Nanobody swaps against a bacterial acetyltransferase

A helical surface that mixes greasy side chains with acidic and polar ones poses a chemical problem. A partner can gain by shielding hydrocarbon from water, but any polar group it buries along the way needs a new hydrogen bond or an opposite charge. The surface here belonged to a bacterial acetyltransferase, possibly a single domain of it, and the binder was a 122-residue nanobody.

Target sequence: MSEPTEMTTHDPVTVEDLALVIEELEQYRERLLNETVTTAQRAKLSKSKAMSNLEPILAQIDNQLQILRDQQANLSSTH

Starting binder: QVQLQESGGGLVQAGDSLRLSCTTSGSTKFLQAYGWFRQAPGEEREFGASISSDGITDYADSVKGRFTISRDNAKNTVYLQMNSLKAEDTAVYYCAASYLNFDGNAEHYQYWGQGTQVTVSS

Nothing was measured in a lab: the structures and the effect of every swap were computed predictions. Residues are numbered sequentially along each chain, not by an antibody scheme, and CDR1 to CDR3 are the nanobody's binding loops. Each step changed the best design so far, at first the starting binder, which could not be placed reliably on the target.

With Tyr99Gly introduced in CDR3, the predicted affinity of the binder for the target fell. Glycine removes the whole aromatic side chain and makes the backbone more flexible. Neither version had a dependable pose, so no particular contact could be blamed, and the starting design was kept.

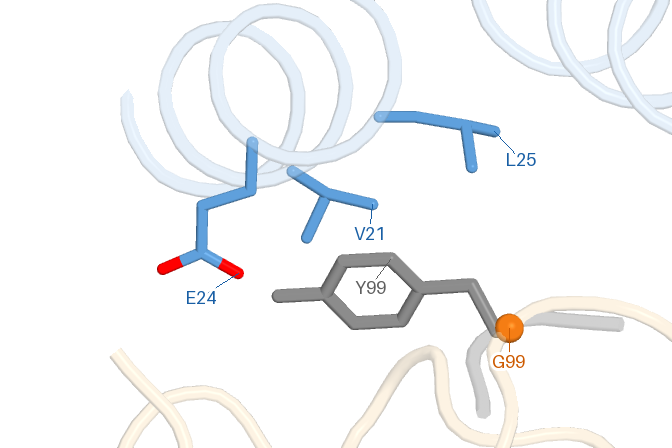
Tyr99Gly beside target Val21, Glu24 and Leu25, with the old side chain gray, the new one orange and the target's residues blue. Throughout, dashed lines are the polar contacts of just the one model drawn; the text goes by what most predictions agree on, which may be fewer bonds.

For Lys29Asn/Tyr99Arg, predicted binding to the target was steady. The pair removed a positive charge from CDR1 and added one to CDR3. The binder's position remained uncertain, so the tie said little about either residue, and neither swap was retained.

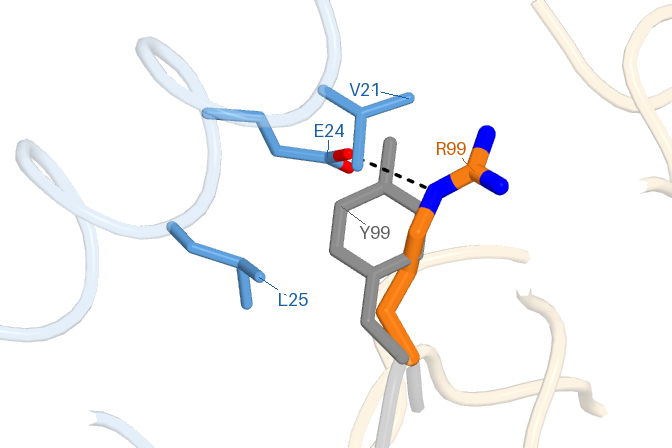
Tyr99Arg with target Val21, Glu24 and Leu25.

When Phe30Leu was made in CDR1, predicted binding went up. A credible pose emerged, with the binder's Leu30 nestled against target Val13, Asp17, Leu18, Val21 and Leu68. Apart from the aspartate, this is an aliphatic patch, and a flexible, branched leucine probably fitted it better than a broad, rigid ring. This became the best design so far.

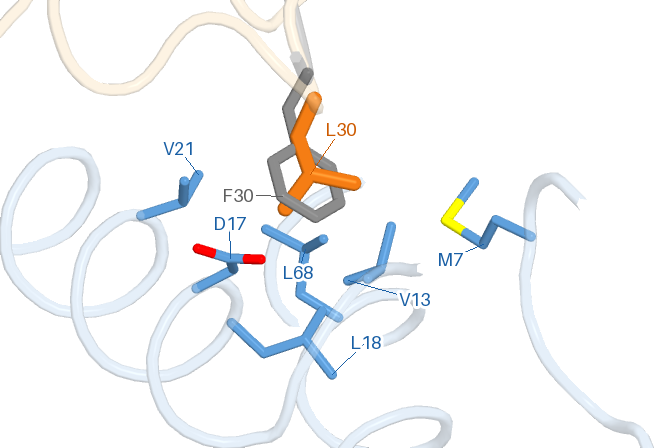
Phe30Leu among target Met7, Val13, Asp17, Leu18, Val21 and Leu68.

Lys29Asn/Gln32Asn left the nanobody a weaker binder in the prediction. Its Lys29 had lain along target Asp11 and Asp17, forming a salt bridge with Asp17 and a hydrogen bond to the backbone of Pro12, while its Gln32 only grazed target Gln64. With the two shorter, neutral asparagines, the pose became unreliable. Losing the lysine seemed the likelier cause, but the swaps were not separated, and both were discarded.

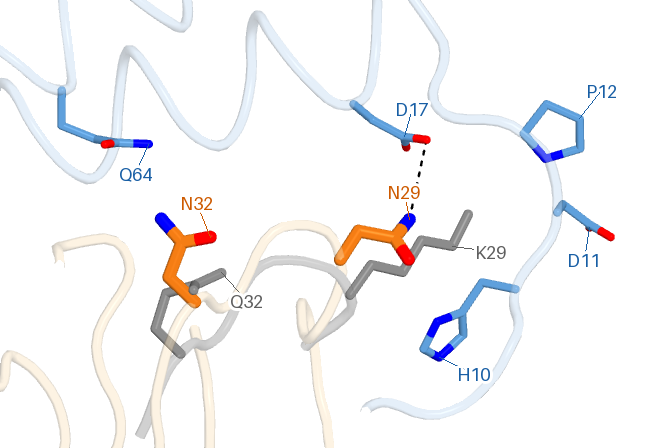
Lys29Asn/Gln32Asn near target His10, Asp11, Pro12, Asp17 and Gln64.

With His108Leu introduced in CDR3, the computed affinity rose. The histidine had rested against target Ile57, and the leucine kept that contact while also reaching target Gln60. A nonpolar side chain plausibly covered the isoleucine at less cost than an imidazole, whose nitrogens need partners once withdrawn from water. Leu108 was carried forward alongside Leu30.

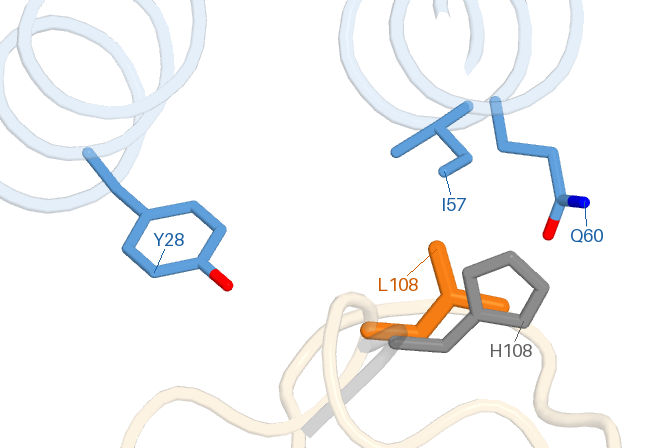
His108Leu with target Tyr28, Ile57 and Gln60.

For Tyr99Val, predicted binding was much lower. In the now settled complex, the binder's Tyr99 lay across target Val21 and Leu25, and its backbone formed a hydrogen bond with target Gln64. With valine, no trustworthy placement remained. Valine is hydrophobic, but it is short and branches next to the backbone, so it may have failed to span the same surface. Tyrosine stayed.

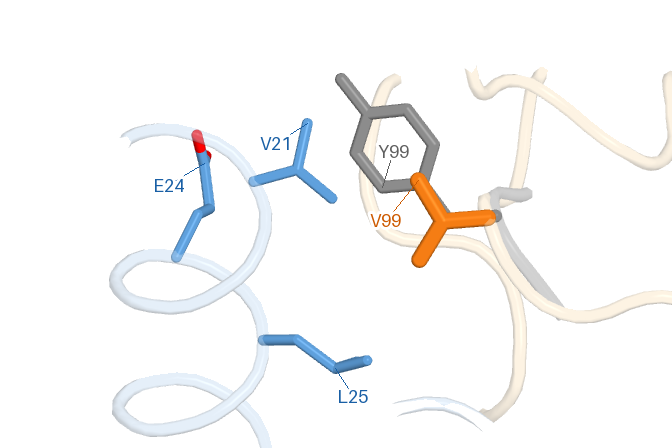
Tyr99Val beside target Val21, Glu24 and Leu25.

When Tyr99Leu was made instead, predicted binding went down. Leucine still touched target Val21 and Leu25, but the backbone hydrogen bond to target Gln64 disappeared, as did the one between binder Lys29 and target Pro12. The smaller loss than with valine suggested that reach mattered, and that the tyrosine ring also seated the binder in a way leucine could not. The swap was dropped.

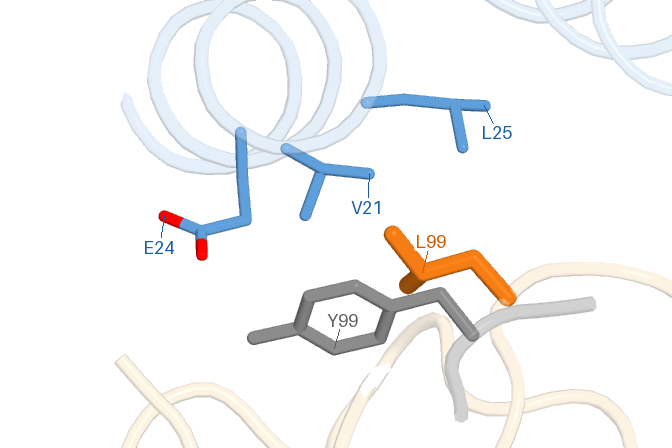
Tyr99Leu beside target Val21, Glu24 and Leu25.

Ala106Asp left the nanobody an equally good binder by prediction. Neither residue at this CDR3 position made a lasting contact with the target, so the new carboxylate presumably stayed in water, where it cost little and added little. Alanine was kept.

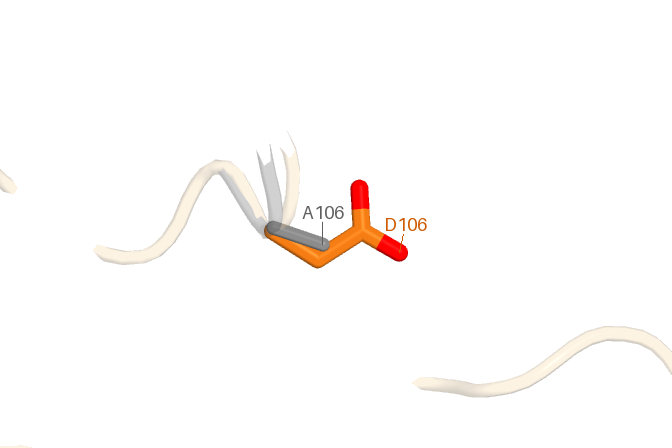
Ala106Asp, with no target residue close enough to be drawn.

With Leu30Ile/Glu107His introduced, the modelled affinity fell. Like leucine, the binder's Ile30 met target Val13, Leu18 and Val21, but it touched Asp17 in place of Leu68, and neighbouring Lys29 lost its hydrogen bond to target Pro12. In CDR3, His107 reproduced the glutamate's contact with target Ile57 and its backbone hydrogen bond to target Tyr28. The visible changes were thus in CDR1, hinting that side-chain shape mattered there, though the histidine could have contributed. Neither swap was adopted.

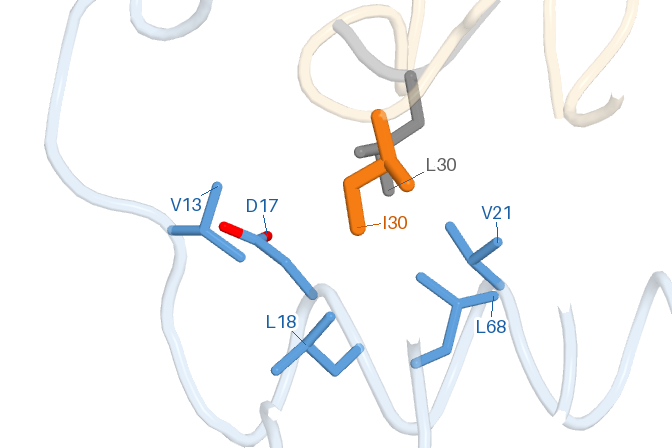
Leu30Ile among target Val13, Asp17, Leu18, Val21 and Leu68.

For Leu108Asp, computed binding was lower. Where leucine had sat firmly against target Ile57 and Gln60, aspartate only brushed them. The binder shifted, and its Arg71 came against target Met7 without making up the loss. A short, charged side chain is a poor cover for isoleucine, which fitted the idea that this position needed nonpolar surface. Leu108 remained.

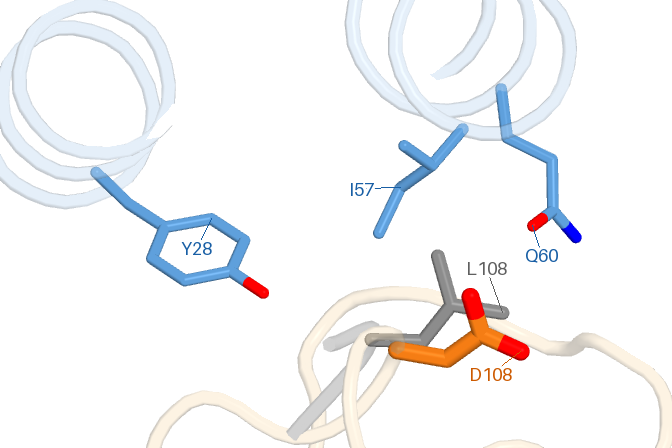
Leu108Asp with target Tyr28, Ile57 and Gln60.

When Glu107Leu was made, predicted binding went up. Both residues touched target Ile57 and used their backbone to hydrogen-bond with target Tyr28, so the contacts alone did not explain the gain. One reasonable inference was that leucine offered the same neighbours a more compatible surface, sparing the cost of holding a carboxylate near hydrocarbon. Leu107 joined the best design so far.

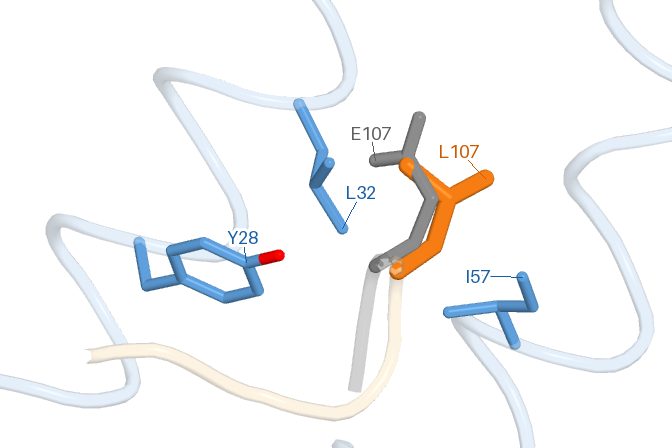
Glu107Leu near target Tyr28, Leu32 and Ile57.

Gln32Leu left the binder about as strong as before in the model. Leucine, like glutamine, only skimmed target Gln64, so the extra hydrophobicity had little to cover. A hydrogen bond that binder Tyr99 had by then formed with target Glu24 was lost, with no clear net penalty. Gln32 was retained.

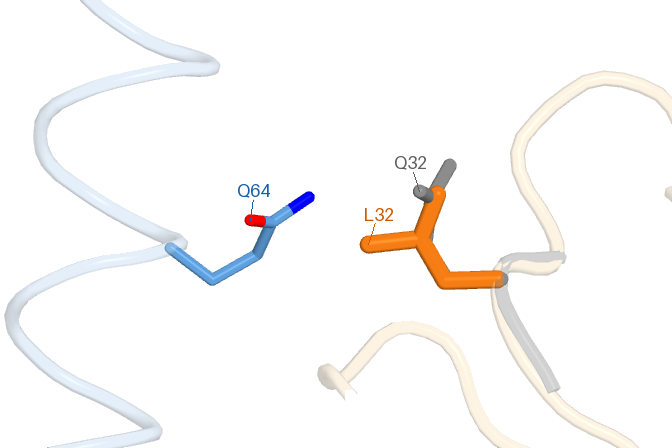
Gln32Leu beside target Gln64.

With Asn101Glu introduced in CDR3, the predicted affinity held steady. Neither the amide nor the acid engaged the target consistently. As at binder position 106, a negative charge seemed tolerable away from the interface, and the swap was not taken up.

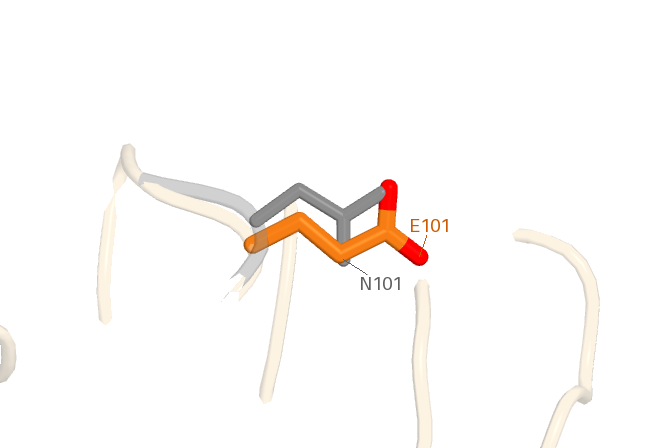
Asn101Glu, with no target residue near enough to show.

For Leu100Tyr, predicted binding was far lower. The binder's Leu100 had fitted against target Ile61 and Gln64. Tyrosine kept Gln64 and gained both contact and a hydrogen bond with target Gln60, but it lost Ile61 and the whole pose moved. The ring was probably too large for the leucine's space, and a new hydrogen bond did not repay the disturbed fit. Leucine stayed.

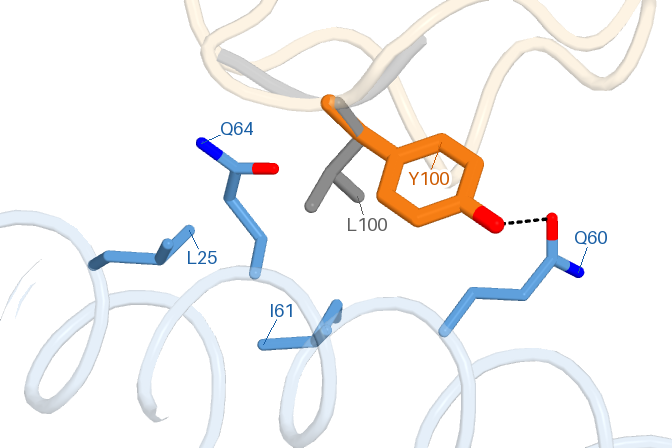
Leu100Tyr among target Leu25, Gln60, Ile61 and Gln64.

When Lys29Asp/Leu30Asn was made, computed binding went down sharply. The binder could no longer be placed with confidence. The pair put a negative charge where lysine had paired with target Asp17 and lain beside Asp11, and a polar amide where leucine had covered target Val13, Leu18 and Val21. Charge repulsion and lost hydrophobic cover were both plausible, though their shares were unknown. Both swaps were rejected.

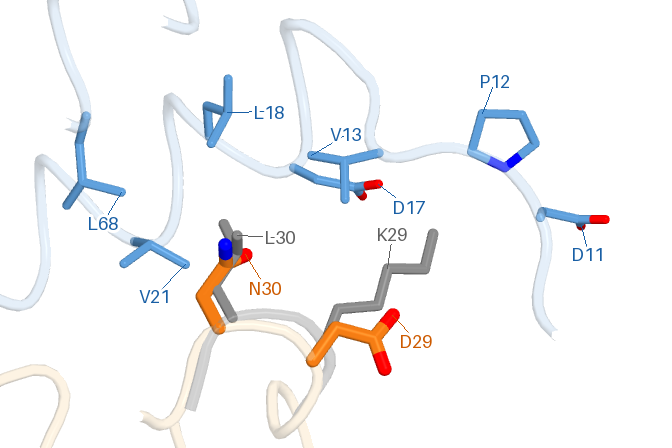
Lys29Asp/Leu30Asn with target Asp11, Pro12, Val13, Asp17, Leu18, Val21 and Leu68.

Lys and Leu therefore remained in CDR1, and Tyr99Asp/Leu100Phe in CDR3 left the nanobody a much weaker predicted binder. Its Tyr99 had covered target Val21 and Leu25 and hydrogen-bonded with Glu24 and Gln64, while its Leu100 met target Ile61 and Gln64. Afterwards no convincing pose was found. Aspartate could have repelled target Glu24, and phenylalanine could have crowded the site as tyrosine seemed to, but either might have sufficed. The pair was set aside.

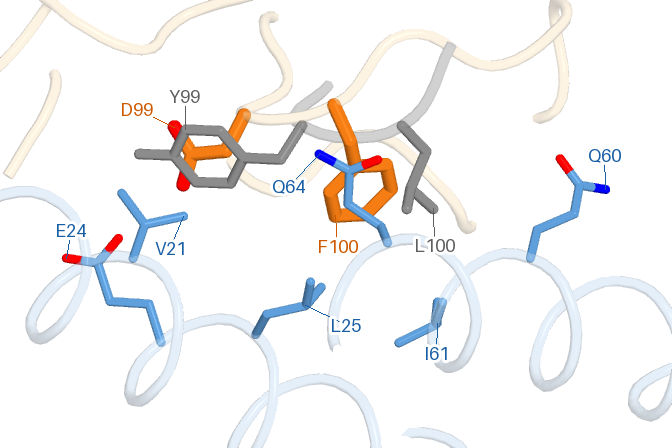
Tyr99Asp/Leu100Phe with target Val21, Glu24, Leu25, Gln60, Ile61 and Gln64.

With Leu108Tyr introduced, the modelled affinity held steady. Tyrosine preserved the contacts with target Ile57 and Gln60 and added a hydrogen bond to the backbone of Ile57, while binder Gln110 lost touch with target Leu25. The gain and loss may have cancelled. Unlike position 100, this position apparently had room for a large ring, but Leu108 was kept.

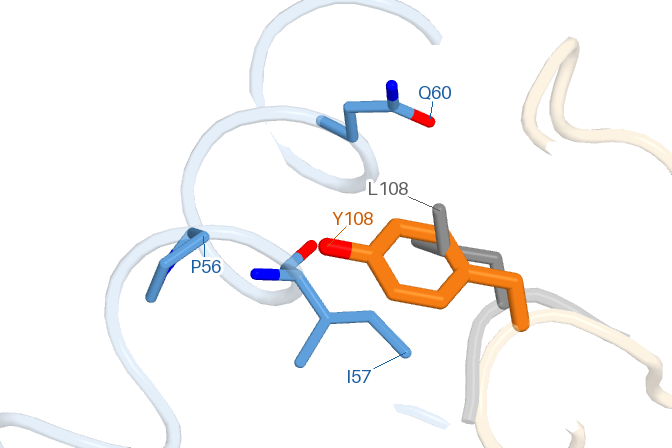
Leu108Tyr near target Pro56, Ile57 and Gln60.

For Ala33Gly/Phe102Pro, predicted binding was higher. Binder position 33 in CDR1 had no persistent target contact either way, and Pro102 in CDR3 gave up the phenylalanine's contact with target Gln60, so the contacts did not account for the result. Proline restricts a backbone and glycine frees it, so the loops may have settled into a better shape. Neither swap could be credited alone, and both were carried forward.

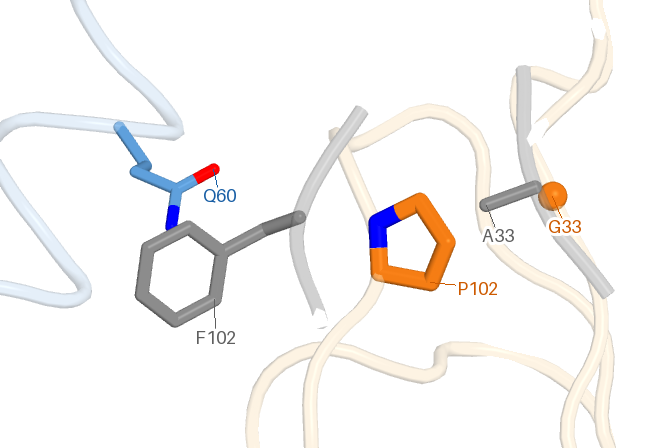
Ala33Gly/Phe102Pro, with target Gln60 drawn.

When Asp58Leu/Ala106Glu was made, predicted binding stayed put. Binder positions 58 in CDR2 and 106 in CDR3 stood clear of the target before and after, which probably explained why such large changes in chemistry mattered so little. Neither swap was kept.

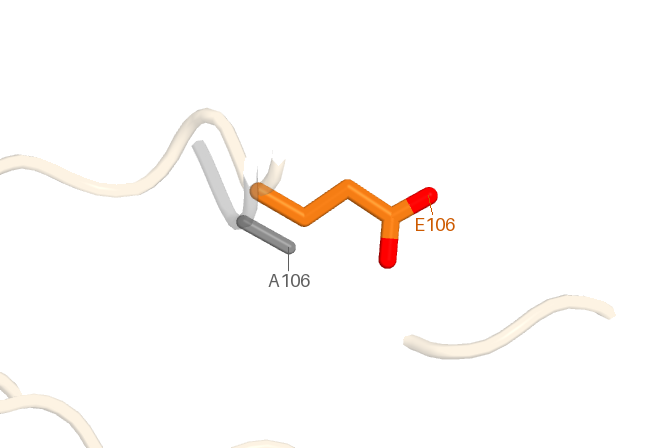
Ala106Glu, with no target residue within drawing range.

The best design overall carried Phe30Leu/Ala33Gly/Phe102Pro/Glu107Leu/His108Leu. It was predicted to bind far better than the start, although the modelled interface was only moderately confident.

Final binder: QVQLQESGGGLVQAGDSLRLSCTTSGSTKLLQGYGWFRQAPGEEREFGASISSDGITDYADSVKGRFTISRDNAKNTVYLQMNSLKAEDTAVYYCAASYLNPDGNALLYQYWGQGTQVTVSS

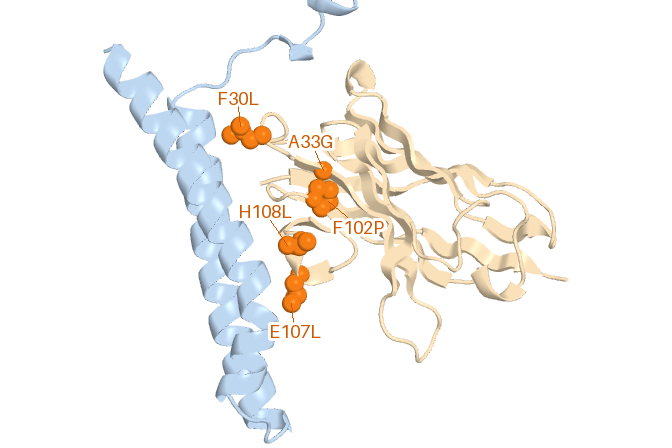
The whole final complex, with the target pale blue, the binder pale orange and side chains that differ from the start shown as orange spheres.

For this target, the predictions favored well-fitted nonpolar side chains flanked by a few polar links. In CDR1, that meant leucine at binder position 30 over target Val13, Leu18, Val21 and Leu68, next to Lys29 paired with target Asp17, although the lysine was never changed alone. In CDR3, they favored tyrosine at 99 across target Val21 and Leu25, leucine at 100 against target Leu25, Ile61 and Gln64, leucine at 107 beside target Ile57, and leucine or tyrosine at 108 against target Ile57 and Gln60. Binder Gln1, Tyr99 and Tyr111 hydrogen-bonded with target Glu24, and binder Asn105 and Gln110 added contacts, but of these only Tyr99 was varied. Gly33 and Pro102 were favored as a pair.

The predictions argued against smaller side chains at binder position 99, aromatic rings at 30 and 100, and acids at 107 and 108. On the weaker evidence of paired swaps, they also disfavored an acid at 29 or a polar residue at 30. The swaps tried at 32, 58, 101 and 106, at or beyond the edge of the interface, brought no predicted gain.